# Binder edits against Staphylococcus peptidase T

The target was peptidase T from Staphylococcus.

Target sequence: MKKDIIDRLTKYVIIDTQSDPESNTTPSTEKQWNLLNLLQQELTDLGLETELDDNGYLFATLASNVEADLPTVSFLAHVDTSPDFNATNVNPQIIENYDGNTIKLGDTTRELSQDVFPGLKQVEGHTLMITDGTSLLGADDKAGVVEIMEAVKYLTEHPEIKHGDIRIAFTPDEEIGKGTSRI

Starting minibinder: MRRDDPLDEVPIIDDIRFILRTAERSGNRLTIRRYYAKDIEDFLRKLREILEEAVREGVDEVIIILEPVRYR

Structure prediction before any mutation:
């Protein structure tokens, strides 16, 4: 379970999906199709019905496994990363059982310390995935994409867990203000 | 522009009661923007509790938008 999450997040963050506010296309960059096509294939392999439209909106449905009329749950996450930071050559660092000490980012002079970022205290003892200081990691929102994919995979593997219809929308260009406007 | 220390601005909220109180309701639709989970079991447990409340309230659809908490 934890290894599966680390592996999936690594796979997605190394795919460049940087959006571009200067673009007049949707998705704003051709790069975003690389992750969208991968996600469509993975969802199809899990047995979900999918649609990837001409604007780069990827929809999927996991059909209800009960006769009861349960509410539909829709999960939304975006695939693009910020146009403001380097999104190529992403090299994630894994820190197991974070001990609270200052973390040096790769070979850079950048550091993460609890003095500057007090929230790091809340994750002591956890496994962290962080940037090497030369790129954005892209956890916003590829971590959300991972959570959705792992949850849906788990549900398909555990049919004893009963659910209504589950819908997914993976969207382009949220970081430039176009996210859920077409849903 | 946003503040430089997002951890001071956005508390980490993992209480299901807070999630339900801050959800937006529009007719038969419930929209949730602050959904946090520690792992898959926590994800599904919170989802189950949300669905049970949605059924009690007569809600037909729950929209969950995954937006990570920002901290460094």
């Amino acid at each position: 379970m934890k290894k599966d999450i680390i592996d999936r997040l690594t796979k997605y963050v190394i795919i460049d999906t940087q959006s571009d506010p200067e673009s007049n296309t949707t998705p704003s960059t051709e790069k975003q199709w690389n992750l969208l096509n991968l996600l469509q294939q993975e969802l199809t392999d899990l047995g979900l019905e999918t649609e990837l439209d001409d604007n780069g909106y990827l929809f999927a449905t996991l059909a209800s496994n009960v006769e009861a009329d349960l509410p539909t749950v829709s999960f939304l996450a975006h695939v693009d990363t910020s146009p403001d930071f380097n999104a190529t050559n992403v090299n994630p660092q894994i820190i197991e059982n974070y001990d609270g000490n200052t973390i040096k980012l790769g070979d850079t002079t950048r550091e993460l310390s609890q003095d500057v970022f007090p929230g790091l205290k809340q994750v002591e003892g956890h496994t962290l995935m962080i940037t090497d200081g030369t790129s954005l990691l892209g956890a916003d929102d590829k971590a959300g994409v991972v959570e959705i994919m792992e949850a849906v995979k788990y549900l398909t593997e555990h049919p004893e867990i009963k659910h209504g219809d589950i819908r997914i929308a993976f969207t382009p260009d949220e970081e430039i203000g176009k996210g859920t406007s077409r849903i | 522009m946003r503040r430089d220390d997002p951890l001071d601005e956005v508390p980490i909220i993992d209480d299901i009661r807070f999630i339900l109180r801050t959800a937006e309701r529009s007719g038969n639709r419930l929209t949730i923007r602050r959904y946090y989970a520690k792992d898959i079991e926590d994800f599904l447990r919170k989802l189950r509790e949300i669905l049970e409340e949605a059924v009690r309230e007569g809600v037909d659809e729950v929209i969950i938008i995954l937006e990570p908490v920002r901290y460094r």

All structures and effects on binding described here were predicted computationally, and none was measured in an experiment.

## 1. L44M+L66I+R70F

Relative to the starting design, the first baseline, L44M+L66I+R70F was predicted to be deleterious and was not kept. Binder Met44 retained leucine's contacts with target Tyr154 and Leu155, and Ile66, on the binder's third strand, added target Phe75. In the following loop, Phe70 lay against target Asp140 but could not reproduce arginine's salt bridge. That loss may have mattered, although the binder also shifted.

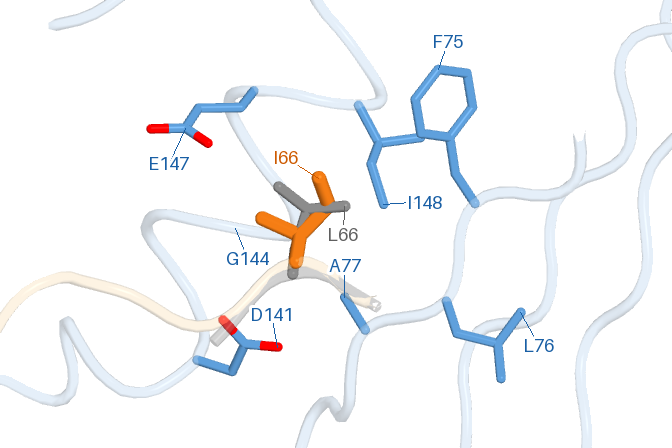
L66I, with the old side chain in gray, the new one in orange and target residues, including Phe75, Gly144 and Ile148, in blue. These views use one predicted model apiece and draw its polar contacts as dashes; the description keeps to bonds found in a majority of the models.

## 2. I40V

I40V was predicted to be neutral, leaving the baseline unchanged. On the binder's second helix, the shorter valine lost target Ala151 but still reached Met1, Glu150 and Tyr154, suggesting that isoleucine's extra carbon was dispensable.

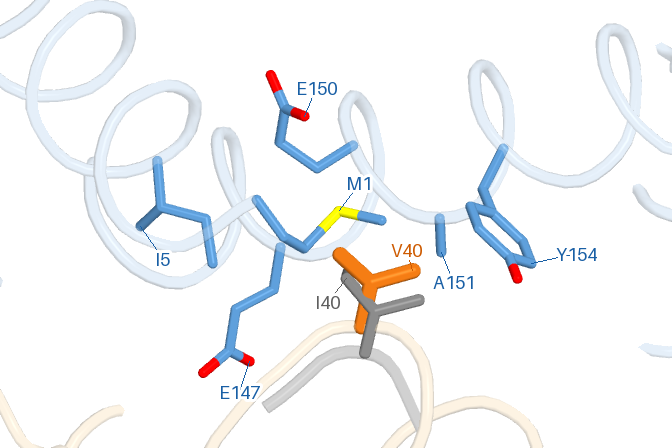
I40V beside target Met1, Glu150, Ala151 and Tyr154.

## 3. D5H+I40T+L47P

With D5H+I40T+L47P, the modelled interface deteriorated, and the variant was dropped. Binder Thr40 lost target Glu150, while Pro47 kept target Phe75 but lost Val73. The binder moved, and its loop residue His5 replaced Leu7 against target Phe117. Proline lacks the backbone hydrogen that helices use for bonding and may have disturbed the second helix, but its effect was not isolated.

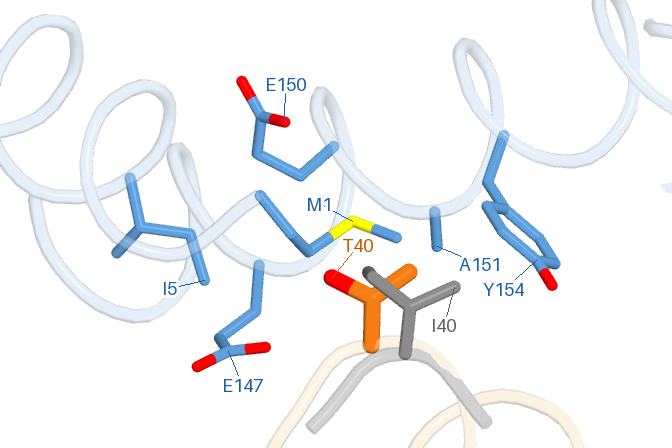
I40T among target Met1, Glu150, Ala151 and Tyr154.

## 4. I40Y+L44M+I64E

I40Y+L44M+I64E was predicted to be deleterious, so the baseline stood. The binder could not be placed reliably, leaving its new contacts unknown. Its original Ile64 had rested on target Phe75 while pairing with the backbone of that strand. A charge in this nonpolar setting was one plausible cost, and tyrosine's bulk at binder position 40 another.

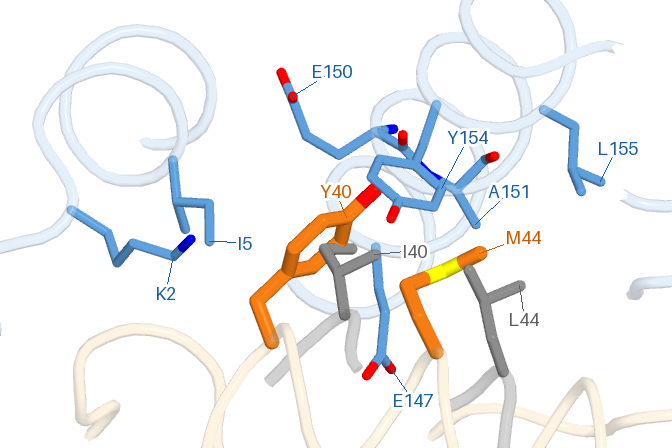
I40Y+L44M with target Glu150, Ala151, Tyr154 and Leu155.

## 5. I65R+E67D+R72P

After I65R+E67D+R72P, the modelled interface deteriorated, and the edits were discarded. Binder Arg65 lay on target Leu76 as isoleucine had, bringing a charge near a hydrophobic side chain. Binder Asp67 gained a backbone hydrogen bond to target Asp141 but remained near the like-charged Glu174, and the terminal Pro72 made no lasting contact. As the binder shifted, its Arg34 formed a salt bridge with target Glu147, and its Leu7 left target Phe117.

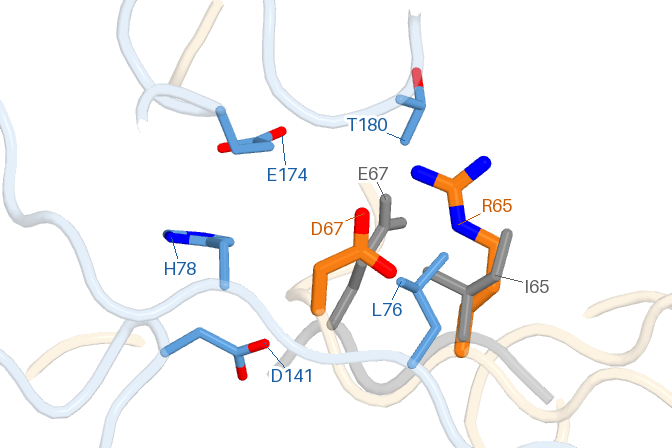
I65R+E67D near target Leu76, Asp141 and Glu174.

## 6. D8I+E61R+R72S

D8I+E61R+R72S was predicted to be deleterious and was not adopted. The repositioned binder's N-terminal loop gained nonpolar contacts, including Ile8 with target Phe117, while Ser72 stayed free. However, binder Arg61 lost glutamate's hydrogen bond to target Ser74, and binder Asp60 lost its backbone bond to target Thr72. The new loop contacts may not have compensated for looser strand pairing.

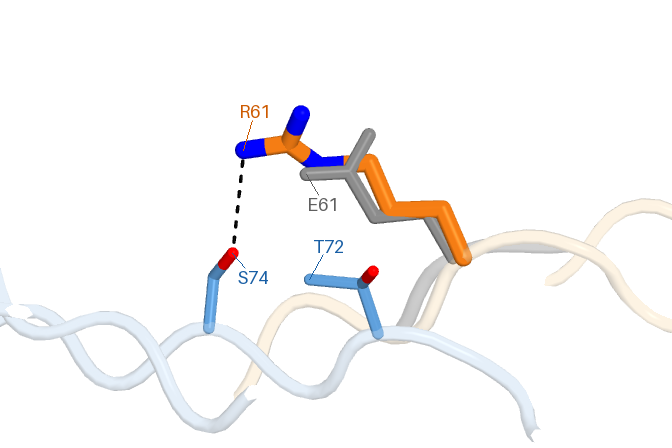
E61R opposite target Thr72 and Ser74.

## 7. L66M

L66M left the modelled interface about as favorable as the baseline and was not carried forward. Binder Met66 preserved the backbone bond to target Leu76 and the contacts with Gly144 and Ile148, and also reached Phe75 and Glu147. The flexible side chain apparently fitted, but touching more residues brought no clear advantage.

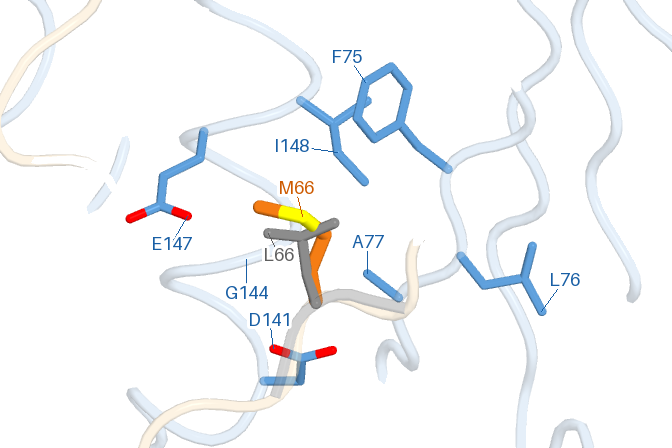
L66M among target Phe75, Gly144, Glu147 and Ile148.

## 8. R3Y+I13L+D60K

With R3Y+I13L+D60K, the modelled interface improved, and this variant became the baseline. Binder loop positions 3 and 13 had no persistent target contact before or after, and Lys60 kept aspartate's backbone bond to target Thr72. A shift brought binder Ala54 onto target Pro71 and gave binder Arg70 a salt bridge with target Glu174, while binder Glu61 lost its bond to target Ser74. The edited residues' own contacts did not explain the gain.

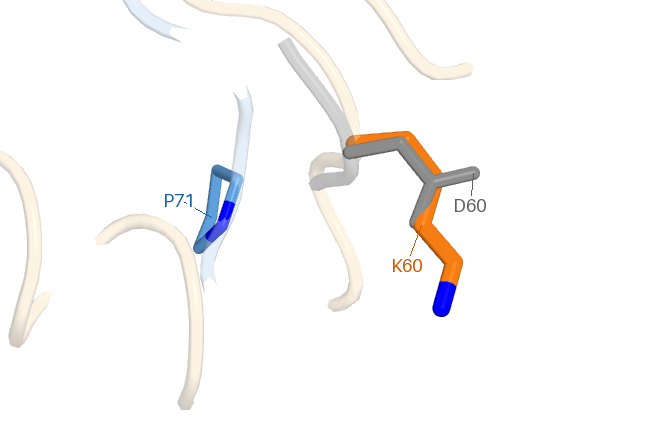
D60K beside target Pro71.

## 9. R48L+E61K+I65K

Against the new baseline, R48L+E61K+I65K was predicted to be strongly deleterious and was dropped. Binder Leu48 and Lys61 only grazed target Lys162 and Thr72, respectively, and binder Lys65 remained on target Leu76. The binder moved, gaining N-terminal loop contacts but separating its Leu47 from target Phe75 and its Arg70 from target Glu174. These indirect losses may have accounted for the decline.

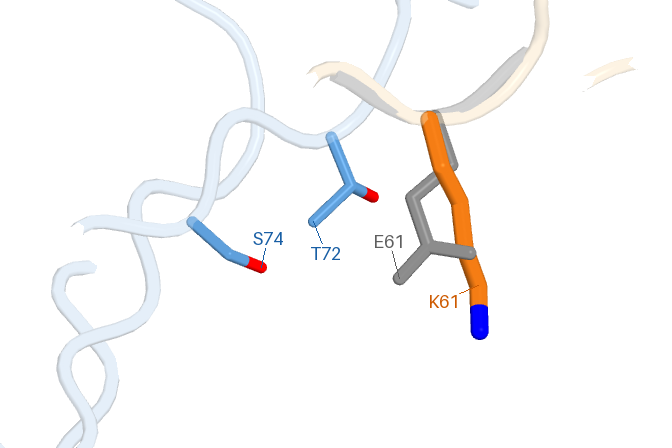
E61K with target Thr72 and Ser74.

## 10. F43R+I65M+E67R

F43R+I65M+E67R made the modelled interface deteriorate sharply, and the baseline was retained. Binder Arg43 and Arg67 formed salt bridges with target Glu147 and Glu174, respectively, while Met65 stayed on target Leu76. In exchange, the binder's helix lost the packing of Phe43 on target Phe75 and Ala151, and its Arg70 lost target Glu174. The charge pairs were probably a poor substitute for aromatic packing, although F43R was not tested alone.

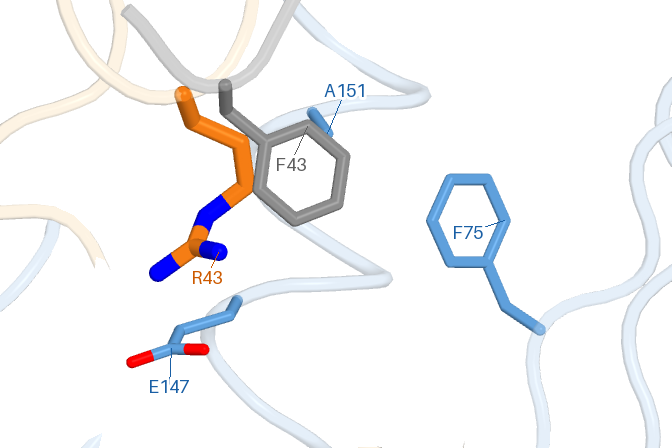
F43R beside target Phe75, Glu147 and Ala151.

## 11. Y3I+L47D+K60M

Y3I+L47D+K60M was predicted to be highly deleterious and was discarded. No dependable arrangement of the complex emerged. In the baseline, binder Tyr3 had no stable contact, Lys60 bonded through its backbone, and Leu47 lay against target Val73 and Phe75. Placing aspartate on that hydrophobic surface was therefore the likeliest cause, though unproven.

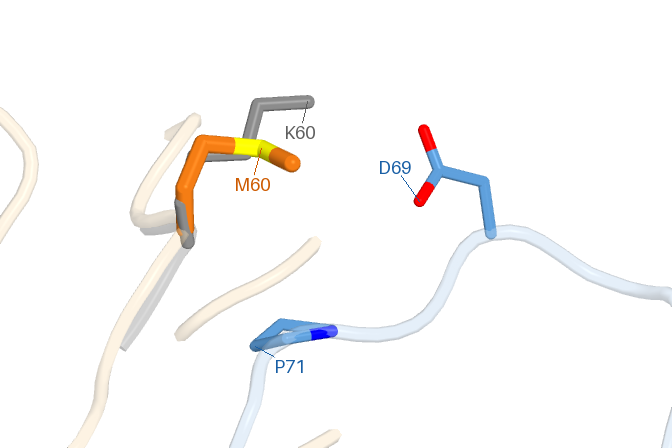
K60M near target Asp69 and Pro71.

## 12. I64M

The single edit I64M was predicted to be deleterious and was not kept. Binder Met64 retained the backbone bonds to target Ser74 and Leu76 and the contact with Phe75. Binder Lys60 and Glu61 gained polar interactions, but Ala54 left target Pro71 and Leu66 left target Gly144. Isoleucine, whose branching near the backbone favors strands, may have supported this segment better than flexible methionine.

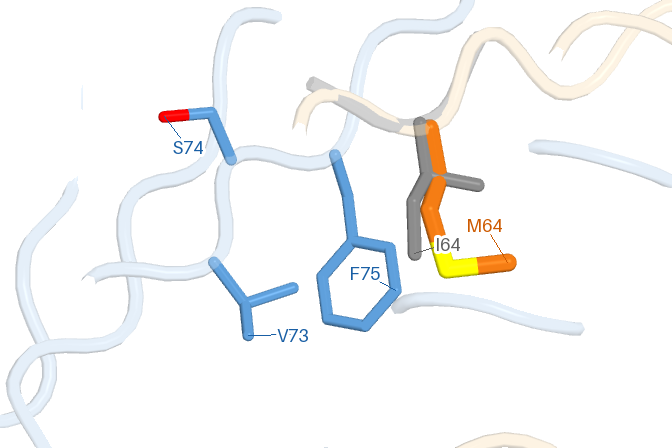
I64M opposite target Val73, Ser74 and Phe75.

## 13. L51V

With L51V, the modelled interface improved, giving a new baseline. On the binder's second helix, leucine had pressed against target Pro71 and Val73, whereas valine only brushed them. Binder Val62 now reached target Val73, although Arg70 lost salt bridges to target Asp140 and Glu175. The smaller side chain may have made room for the binder's strand to settle against the target.

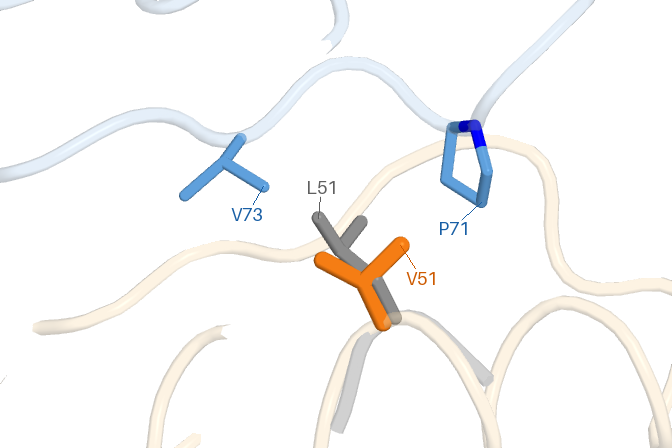
L51V beside target Pro71 and Val73.

## 14. D4N+E61L+L66Y

D4N+E61L+L66Y was predicted to be strongly deleterious, and the baseline stood. Binder Asn4 remained free, Leu61 settled on target Thr72, and Tyr66 added target Phe75 and a hydrogen bond to Glu147. However, the binder shifted, and its Leu44 and Leu47 lost target Leu155 and Phe75, respectively. Since methionine had been tolerated at position 66, the larger, rigid ring may have displaced the helix.

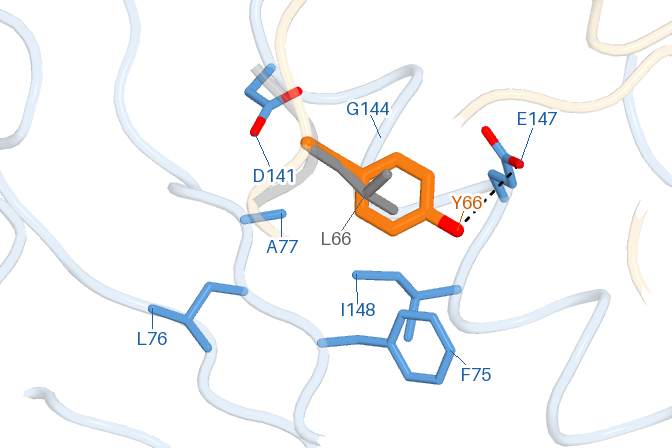
L66Y among target Phe75, Gly144, Glu147 and Ile148.

## 15. P6Y+L44Y+A54W

Following P6Y+L44Y+A54W, the modelled interface deteriorated greatly, and the edits were dropped. In the shifted complex, binder loop residue Tyr6 gained target Leu105, Arg110 and Gly133, hydrogen-bonding to the arginine. On the binder's helix, Tyr44 exchanged target Tyr154 for Ile161, and Trp54 lost alanine's contact with target Pro71. Binder Val62 also left target Val73. Bulky rings on the helix plausibly cost more than the loop gained.

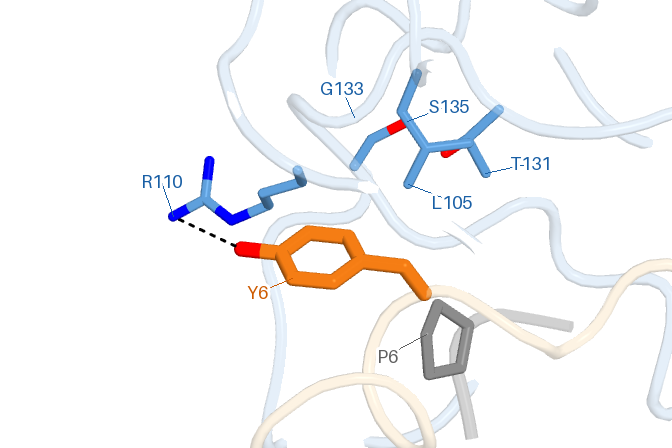
P6Y with target Leu105, Arg110 and Gly133.

## 16. I40V+L44I+V62I

I40V+L44I+V62I was predicted to be beneficial and became the baseline. Binder Val40 gave up target Ile5 and Ala151, while Ile44 added target Ala151 and Ile161 to leucine's contacts. On the binder's strand, Ile62 kept its backbone bonds and extended its packing from target Val73 to Pro71, which binder Ala54 no longer touched. I40V alone had been neutral in the starting design, suggesting that the gain involved one or both new isoleucines.

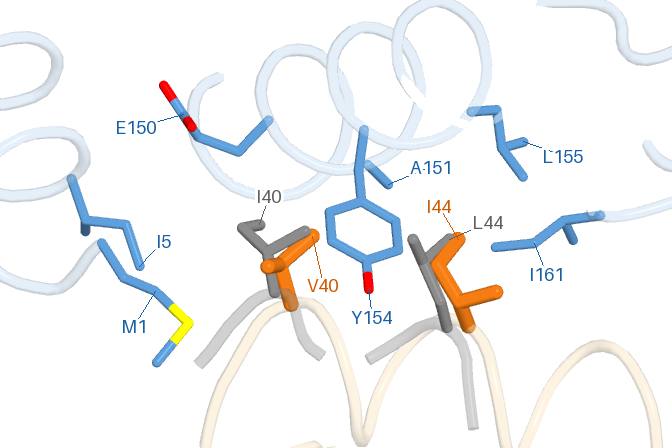
I40V+L44I beside target Ala151, Tyr154, Leu155 and Ile161.

## Final design and target preferences

The best design carried R3Y+I13L+I40V+L44I+L51V+D60K+V62I, and its confidently modelled interface was greatly improved over the start.

Final sequence: MRYDDPLDEVPILDDIRFILRTAERSGNRLTIRRYYAKDVEDFIRKLREIVEEAVREGVKEIIIILEPVRYR

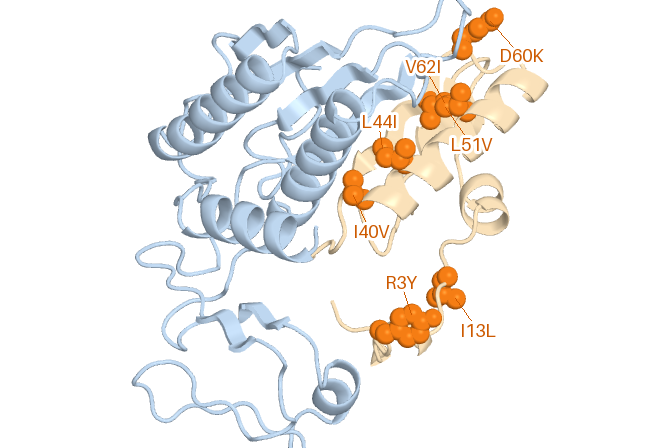
The final complex, with the target in pale blue, the binder in pale orange and side chains that differ from the start as orange spheres.

The predictions favored a binder that paired one strand with the target's and laid a hydrophobic helix alongside. Binder positions 60, 62, 64 and 66 supplied backbone hydrogen bonds to target Thr72, Ser74 and Leu76. Isoleucine suited binder positions 62 and 64, where even methionine at 64 was unfavorable, while position 66 accepted leucine or methionine.

On the binder's helix, the predictions favored valine or isoleucine at 40, phenylalanine at 43, a branched aliphatic residue at 44 and leucine at 47, together covering target Val73, Phe75, Ala151, Tyr154 and Leu155. Valine was preferred to leucine at binder position 51.

Variants with charges at binder positions 43, 47, 64 or 65, proline at 47, or large rings at 40, 44, 54 or 66 were disfavored, although each of these edits came with others. New salt bridges and N-terminal loop contacts did not rescue variants that lost helix packing or strand pairing.